The starting design is an antibody Fv modelled against a bacterial BrnT family toxin.

Target sequence: MQFEWDDNKAKRNERKHRVSFSEAMTSFYDPRQVAFYDVDHSNDEDRDLLLGHSSQGRLLLVSYTLRGNTIRIISARRATRQEEKDYARGI

Starting design: VH: QVQLVQSGAEVKKPGASVKVSCKASGYTYTLNAVHWVRQAPGQGLEWMGYINLISGSAKYNEKFKGKATMTSDTSASTAYMELSSLRSDDTAVYYCARASPGLPGLLKYWGQGTTVTVSS VL: DIVMTQSPSTLSASVGDRVTITCKASQSISKYVAWYQQKPGKAPKLLISDASDLQSGVPSRFSGSGSGTEFTLTISSLQPDDFATYFCQQYERRPWTFGQGTKLEIK

This is the structural model for those sequences.
Amino acid sequence: MQFEWDDNKAKRNERKHRVSFSEAMTSFYDPRQVAFYDVDHSNDEDRDLLLGHSSQGRLLLVSYTLRGNTIRIISARRATRQEEKDYARGI
Amino acid sequence: QVQLVQSGAEVKKPGASVKVSCKASGYTYTLNAVHWVRQAPGQGLEWMGYINLISGSAKYNEKFKGKATMTSDTSASTAYMELSSLRSDDTAVYYCARASPGLPGLLKYWGQGTTVTVSS
Amino acid sequence: DIVMTQSPSTLSASVGDRVTITCKASQSISKYVAWYQQKPGKAPKLLISDASDLQSGVPSRFSGSGSGTEFTLTISSLQPDDFATYFCQQYERRPWTFGQGTKLEIK
């Protein structure tokens, strides 16, 4: 898989959420990942959400868009308790 | 070996509905999406949208909102598409498709197609 | 929506000919074009991705080129097995859209 992101957004995201985009991209390799279409944030460009474990073992929620075969990471944070329950159930 | 096997051909009257199935096998690990594509007789291909097999979350092409409803059965690895209030111009072959591993935008694997014929 | 316009709609050629099919996008789509071959009664078969990347098992007489808004599929020496309809598709952004198709008739 190919990934891209805005470096300034990545720095802001890491300060705010303590999640690097380098870690966030590893969540896309979680075999139990779950993806959703992000209805609330798909105004100008389609956005999706991925719920998946990073290589560091943390469950992350990653906001992304798909451009061709490239995944553009927009934001990433640790999952909430409710999202952890949803992941465990497989939604 | 990745395979997509669709349900058989359907003949329907106007006003009826039809539900087409697409069973995925041979595990592919690219966002678990199943796409639907239609082809009317003598016409080109139209992307209808996709559904995530695990979450059941779907994105529809605006053209098909209200006509198509996508659902999934995760335990059966099966996607469904229901077409409602059928009209003669819904006559088409309906394909399901999935992406290559690691290439999420690229439709590599295709079902055999399901012919839906709507005639009065 | 991004409109993909193919030309020609129908192409007649002889075995051994070099043929070119053109696809134009209504706005820039970078390299995110796929080309498909479809034979009657069959699902589309992916030939080329990312404008120029030949898929495994596809004969080397097939090639693709272009970026931005203009793309071509070329068959360097037409064979009888190449009789089919060809589609371009953009996947730069959703909704994904296809060209209307080019029917390649041999002879």
């Amino acid at each position: 898989m190919q990934f891209e992101w805005d470096d300034n957004k990545a720095k802001r995201n890491e300060r705010k959420h303590r999640v690097s985009f380098s870690e966030a991209m590893t969540s896309f390799y979680d075999p139990r990942q779950v993806a959703f279409y992000d209805v609330d944030h798909s105004n100008d460009e389609d956005r999706d959400l991925l719920l998946g474990h990073s290589s560091q073992g943390r469950l992350l929620l990653v906001s992304y868009t798909l451009r061709g075969n490239t995944i553009r990471i927009i934001s990433a944070r640790r999952a909430t308790r409710q999202e952890e329950k949803d992941y465990a159930r497989g939604i | 070996q990745v395979q997509l096997v669709q349900s058989g051909a359907e003949v329907k009257k106007p006003g009826a509905s039809v539900k087409v199935s697409c069973k995925a096998s041979g595990y592919t690990y690219t966002l678990n999406a199943v796409h639907w594509v239609r082809q009317a007789p003598g016409q080109g291909l139209e992307w209808m949208g996709y559904i995530n097999l695990i979450s059941g979350s779907a994105k529809y092409n605006e053209k098909f909102k209200g006509k198509a409803t996508m659902t999934s059965d995760t335990s059966a690895s099966t996607a469904y598409m229901e077409l409602s209030s059928l009209r003669s111009d819904d006559t088409a072959v309906y394909y399901c498709a999935r992406a290559s591993p690691g290439l999420p935008g690229l439709l590599k694997y295709w079902g055999q197609g399901t012919t839906v014929t709507v005639s009065s | 929506d991004i409109v993909m316009t193919q030309s020609p709609s129908t192409l007649s050629a002889s075995v051994g000919d070099r043929v070119t099919i053109t696809c134009k996008a209504s706005q820039s789509i970078s390299k995110y074009v796929a080309w498909y071959q479809q034979k009657p009664g069959k699902a589309p078969k992916l030939l080329i991705s990312d404008a120029s990347d030949l898929q495994s098992g596809v004969p080397s007489r097939f090639s693709g080129s272009g970026s931005g808004t203009e793309f071509t599929l070329t068959i360097s020496s037409l064979q009888p097995d190449d009789f089919a309809t060809y589609f371009c598709q953009q996947y730069e952004r959703r909704p994904w859209t296809f060209g209307q198709g080019t029917k390649l008739e041999i002879k």

Residues are numbered sequentially along each chain. All structures and all changes in binding described here are computed, and none has been checked by measurement.

In CDR-H1, VH Y29 lies against target Y29, and VH L31 against target F28 and Y64. CDR-H2 follows the target strand from V34 to Y37, with VH S55 and S57 hydrogen bonding to its backbone. CDR-H3 and the light chain gather around target L66 to N69. Charged pairs link VH K59 to target D46, VL R94 to target D46 and D48, and VL E92 to target R67. Each mutant is made from, and compared with, the best design so far, called the incumbent.

## Mutant 1

VH Y29->N + VH S57->E + VH A58->I is predicted to be very damaging. The edits remove a ring that meets target Y29 and a serine bonded to the backbone of target Y37, which VH A58 only grazes. The mutant cannot be placed reliably, so its contacts are unknown and no single edit can be blamed.

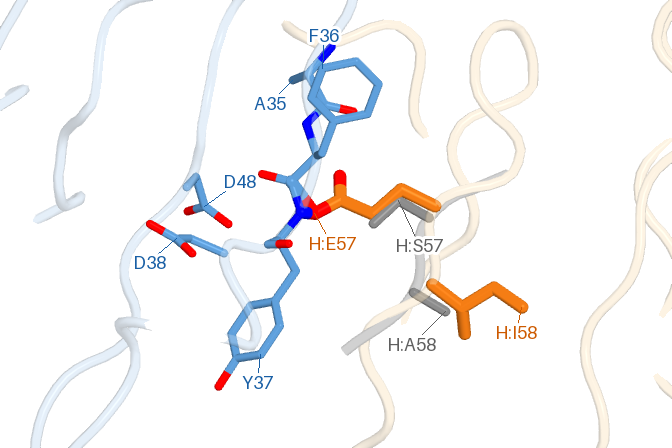
VH S57->E + VH A58->I near target F36 and Y37, with old side chains gray, new ones orange and target residues blue. In every panel, a dashed line is a polar contact in that particular model; only those that persist from model to model count as bonds in the text.

## Mutant 2

With VH S57->G + VH L103->H + VH P104->I, the modelled interaction gets much weaker. In the incumbent, both CDR-H3 residues touch target N69, and the proline also reaches target L66. Losing the proline and adding a glycine may loosen two loops at once, but there is no dependable structure to show it.

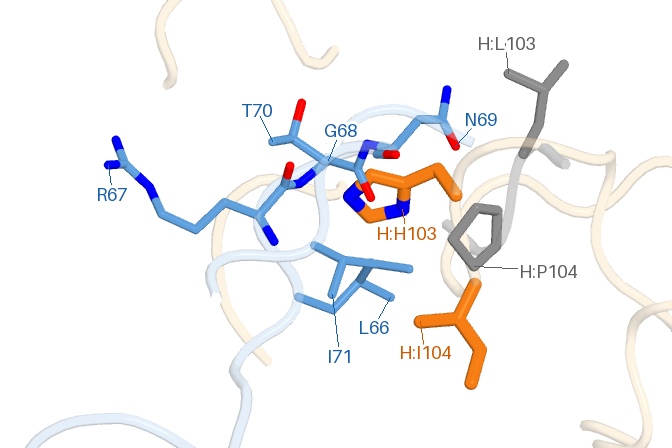
VH L103->H + VH P104->I, overlaid on the incumbent's pose beside target L66 to I71.

## Mutant 3

The predicted effect of VH Y29->N + VH S57->K + VH L106->V is negative. The original residues meet target Y29, the target strand at F36 and Y37, and target N69, respectively. Separate parts of the interface thus change together, and the uncertain pose leaves their roles unresolved.

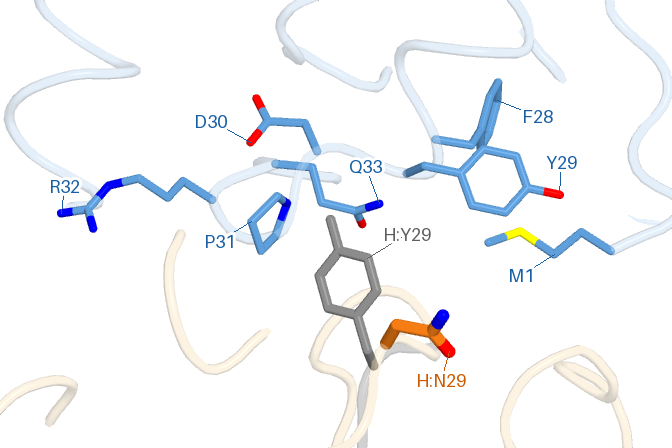
VH Y29->N beside target F28, Y29 and Q33.

## Mutant 4

VH Y29->R + VL Y32->F + VL D50->T is far inferior by the computed score. VH again gives up the ring facing target Y29. In the incumbent, VL Y32 rests against target R67 and G68, while VL D50 hardly reaches target N69. No trustworthy pose emerges, so the aromatic loss in VH is only one possible cause.

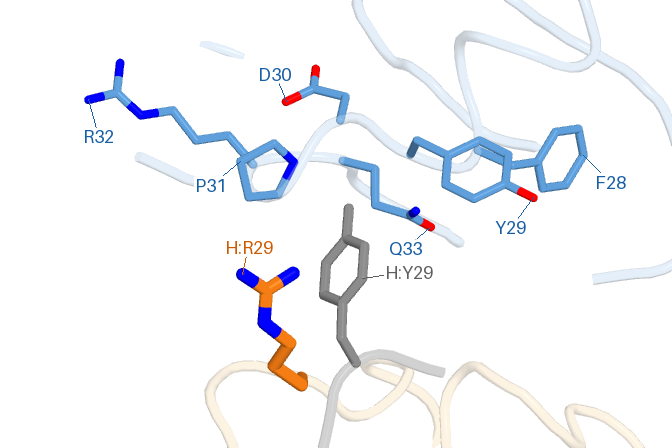
VH Y29->R beside target F28 to Q33.

## Mutant 5

VH K59->L is predicted to be helpful, and this mutant becomes the incumbent. The lysine makes a hydrogen bond to target Y37 and a salt bridge with target D46. Leucine can form neither, but it stays against Y37 and also touches target D38.

Elsewhere, the VH L31 backbone gains a hydrogen bond to target Y37, while those from VH Y50 to target D48 and from VH G105 to target N69 disappear. The benefit may come from resettling around Y37, although this mixed exchange does not clearly explain it.

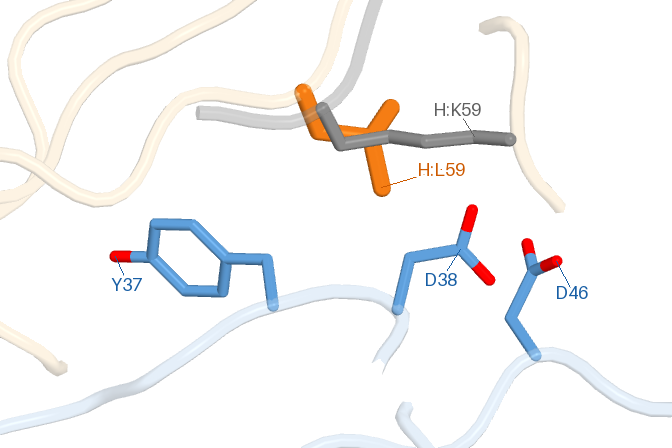
VH K59->L with target Y37, D38 and D46.

## Mutant 6

VL Y91->T makes the modelled interaction much weaker. Tyrosine lies against target G68, and their backbones share a hydrogen bond, whereas threonine keeps only a glancing contact. VH L31 also loses touch with target F28 and Y64, which suggests that the disturbance spreads across the interface.

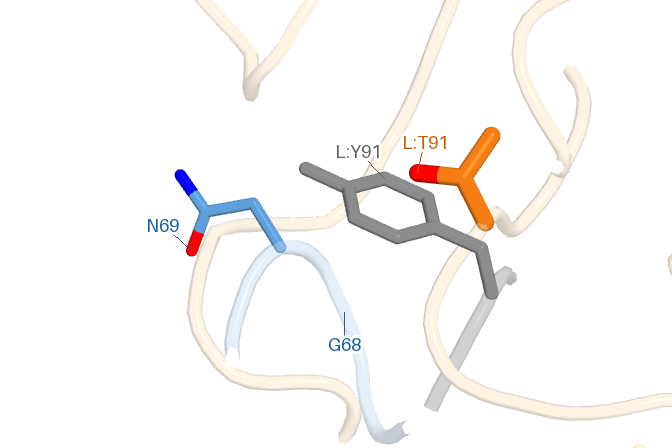
VL Y91->T next to target G68 and N69.

## Mutant 7

On its own, VH S57->G has a strongly negative predicted effect. Serine fits against target F36 and hydrogen bonds to the backbone of target Y37. Glycine has no side chain for either role, and the mutant has no well-defined pose. A small hydroxyl-bearing residue probably suits this site, which would also fit the combinations containing glutamate or lysine here.

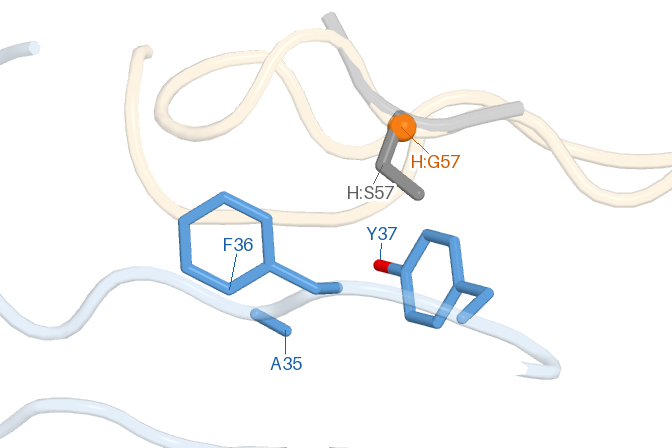
VH S57->G, superimposed on the incumbent's pose at target A35, F36 and Y37.

## Mutant 8

VH Y27->T is predicted to be very harmful. In the incumbent, the tyrosine leans on target P31 and hydrogen bonds to its backbone. Threonine, apparently too short, makes no lasting contact with the target. VH L31 also parts from target F28 and Y64, so the tyrosine may help position CDR-H1.

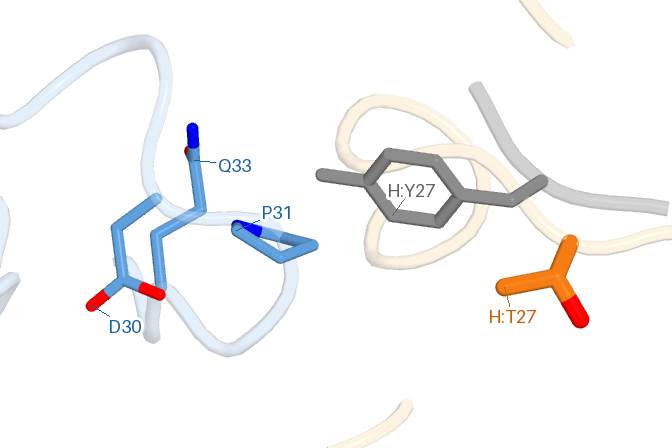
VH Y27->T near target D30, P31 and Q33.

## Mutant 9

By the computed score, VH Y50->N is greatly inferior. The tyrosine ring meets target Y37, while asparagine finds no stable partner. That target residue also loses its hydrogen bond with the VH L31 backbone and its contact with VH N52, suggesting that the larger side chain supports a whole cluster.

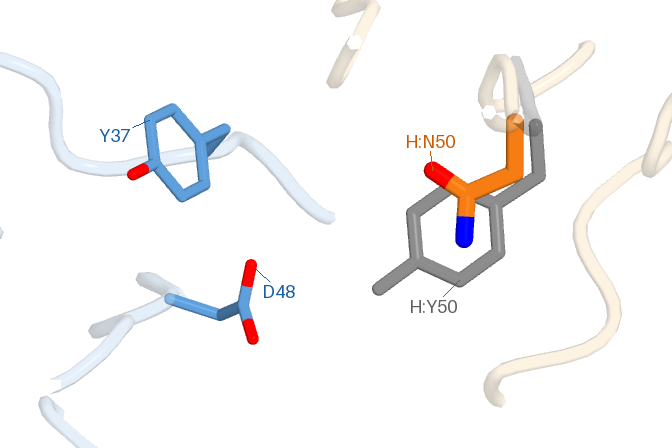
VH Y50->N with target Y37 and D48.

## Mutant 10

The modelled interaction gets far weaker with VH N52->Q. Asparagine sits against target A35 and Y37, and glutamine carries the same amide one methylene farther out. The mutant cannot be positioned with confidence, so the contacts do not reveal why so modest an edit costs so much.

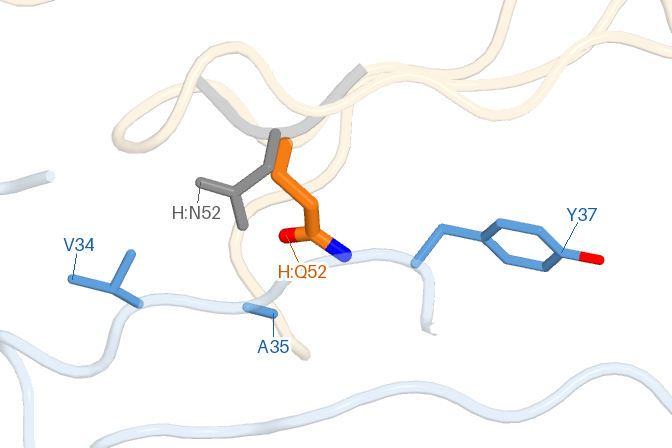
VH N52->Q beside target V34, A35 and Y37.

## Mutant 11

VH P104->M + VL Y91->N + VL E92->Y is predicted to be severely damaging. In the incumbent, the proline touches target L66, both VL residues form backbone hydrogen bonds with target G68, and the glutamate pairs with target R67. Tyrosine cannot preserve that salt bridge, but without a reliable pose the effects of the edits remain conjecture.

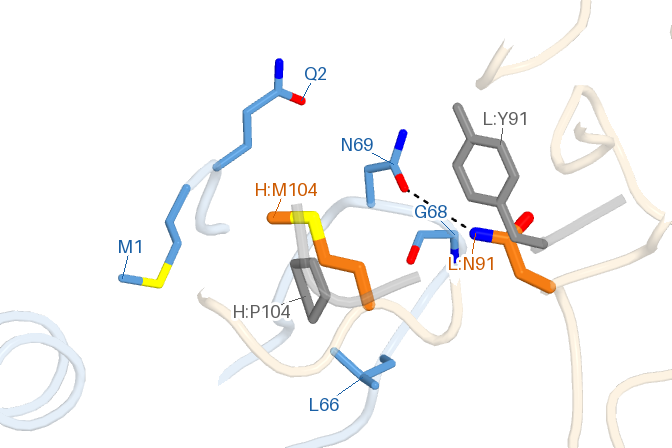
VH P104->M + VL Y91->N around target L66, G68 and N69.

## Mutant 12

The predicted effect of VH N52->Y is positive, and the edit joins VH L59 in the incumbent. Where asparagine touches target A35 and Y37, tyrosine contacts target A35, F36 and D48 and hydrogen bonds to target D48 and Y64. Given the glutamine result, added length alone seems insufficient. A rigid ring that delivers a hydroxyl to these partners is the likelier explanation.

The hydrogen bonds from VH Y50 to target D48 and from VH G105 to target N69 return. Target Y37 loses its bond to VH L31 and its packing with VH Y50, and VL R94 trades its salt bridge with target D46 for a hydrogen bond to that residue's backbone.

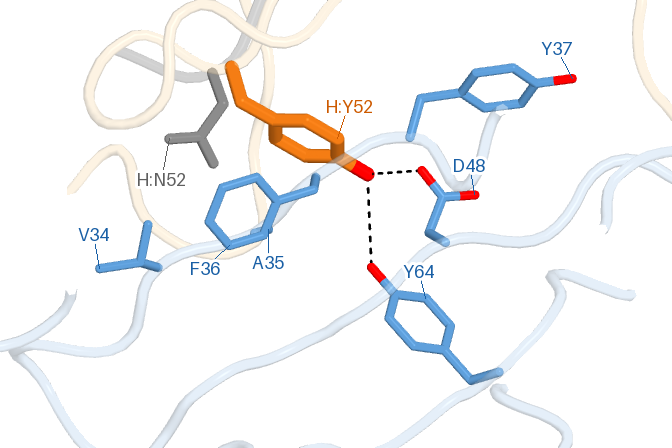
VH N52->Y among target A35, F36, D48 and Y64.

## Mutant 13

VH L31->F + VH L59->K + VL Y91->T is predicted to be advantageous, and all three edits are carried forward. Leucine at VH 31 touches target F28 and Y64. Phenylalanine leaves Y64 but spans a largely hydrophobic patch of target M1, F28, Q33, L50 and I71, keeping the backbone hydrogen bond to Q33. The restored lysine regains its salt bridge with target D46, and VL T91 bonds backbone to backbone with target G68 in place of tyrosine's packing.

VH Y29 and T30 gain contacts with target Q33, while VL Y32 and E92 lose theirs with target G68 and VH G105 loses its bond to target N69. The phenylalanine is a plausible source of the gain, but no mutant isolates it. VL Y91->T, predicted to be very harmful alone in an earlier incumbent, may be either accommodated or outweighed here.

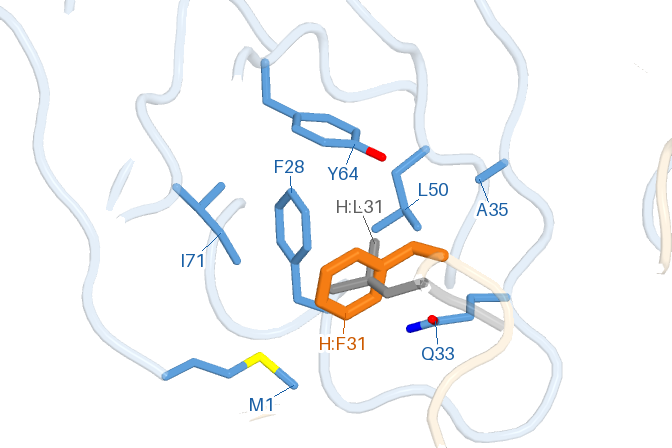
VH L31->F among target M1, F28, Q33, L50 and I71.

## Mutant 14

With VH S55->R, the predicted effect is strongly negative. Arginine still touches target F36 and also reaches target V34, but the serine's hydrogen bond to the backbone of target A35 is gone. The extra packing seems a poor substitute for a short polar link to the strand.

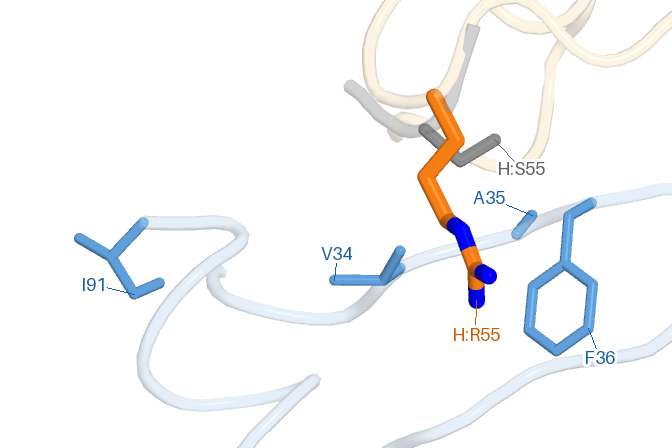
VH S55->R against target V34, A35 and F36.

## Mutant 15

VH Y29->W + VH Y52->I + VH G102->I leaves the modelled interaction much weaker. In the incumbent, VH Y29 nestles among target M1, F28, Y29 and Q33, and VH G102 just brushes target M1 and N69. Isoleucine at VH 52 cannot reproduce the hydrogen bonds to target D48 and Y64, and the other edits add bulk. Either could matter, since no convincing pose is found.

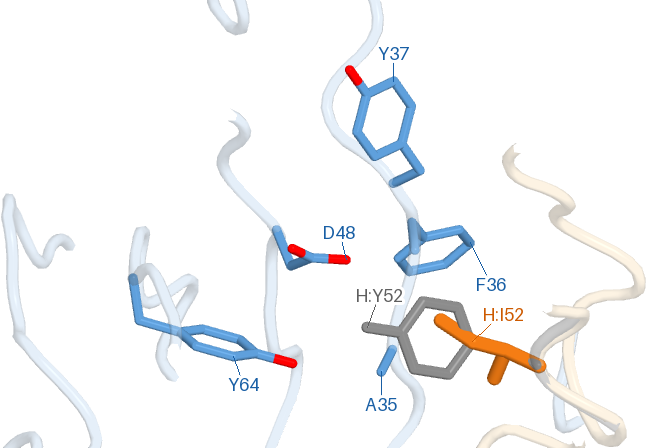
VH Y52->I, placed on the incumbent's pose near target A35, F36, D48 and Y64.

## The final design and its interface

The best design overall is mutant 13, which differs from the start by VH L31->F + VH N52->Y + VL Y91->T. It is far superior to the start by the computed score, and its interface is modelled with confidence.

Final design: VH: QVQLVQSGAEVKKPGASVKVSCKASGYTYTFNAVHWVRQAPGQGLEWMGYIYLISGSAKYNEKFKGKATMTSDTSASTAYMELSSLRSDDTAVYYCARASPGLPGLLKYWGQGTTVTVSS VL: DIVMTQSPSTLSASVGDRVTITCKASQSISKYVAWYQQKPGKAPKLLISDASDLQSGVPSRFSGSGSGTEFTLTISSLQPDDFATYFCQQTERRPWTFGQGTKLEIK

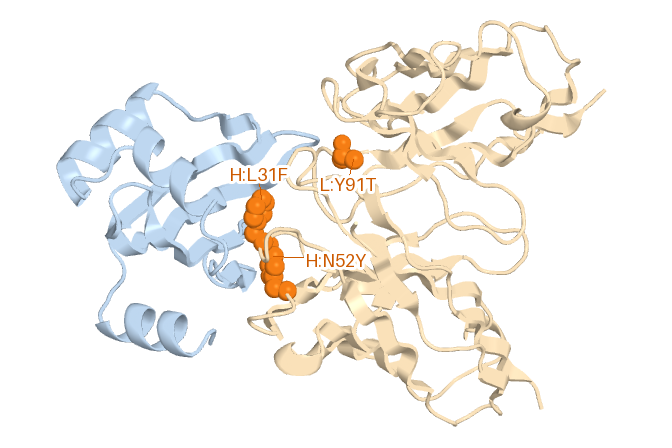
The whole final complex, with the target pale blue, the binder pale orange and side chains that differ from the start as orange spheres.

The predictions favor aromatic residues in CDR-H1, with tyrosine at VH 27 and with VH Y29 and F31 covering the patch around target M1 and F28, although the latter two are tested only in combinations. In CDR-H2 they favor tyrosines at VH 50 and 52, both bonding to target D48, and small serines at VH 55 and 57 that reach the strand's backbone. Positive side chains at VH 59 and VL 94 complement the acidic region of target D46 and D48, though leucine at VH 59 is preferred in the starting background. The target's G68 and N69 loop is held by backbone hydrogen bonds from VH G105 and VL T91, by CDR-H3 packing, and by polar VL S49, D50 and D53.

The predictions argue against shrinking the tyrosines at VH 27 and 50, putting glutamine at VH 52, replacing the strand-binding serines with glycine or long charged residues, and assuming that threonine at VL 91 will serve without its accompanying edits.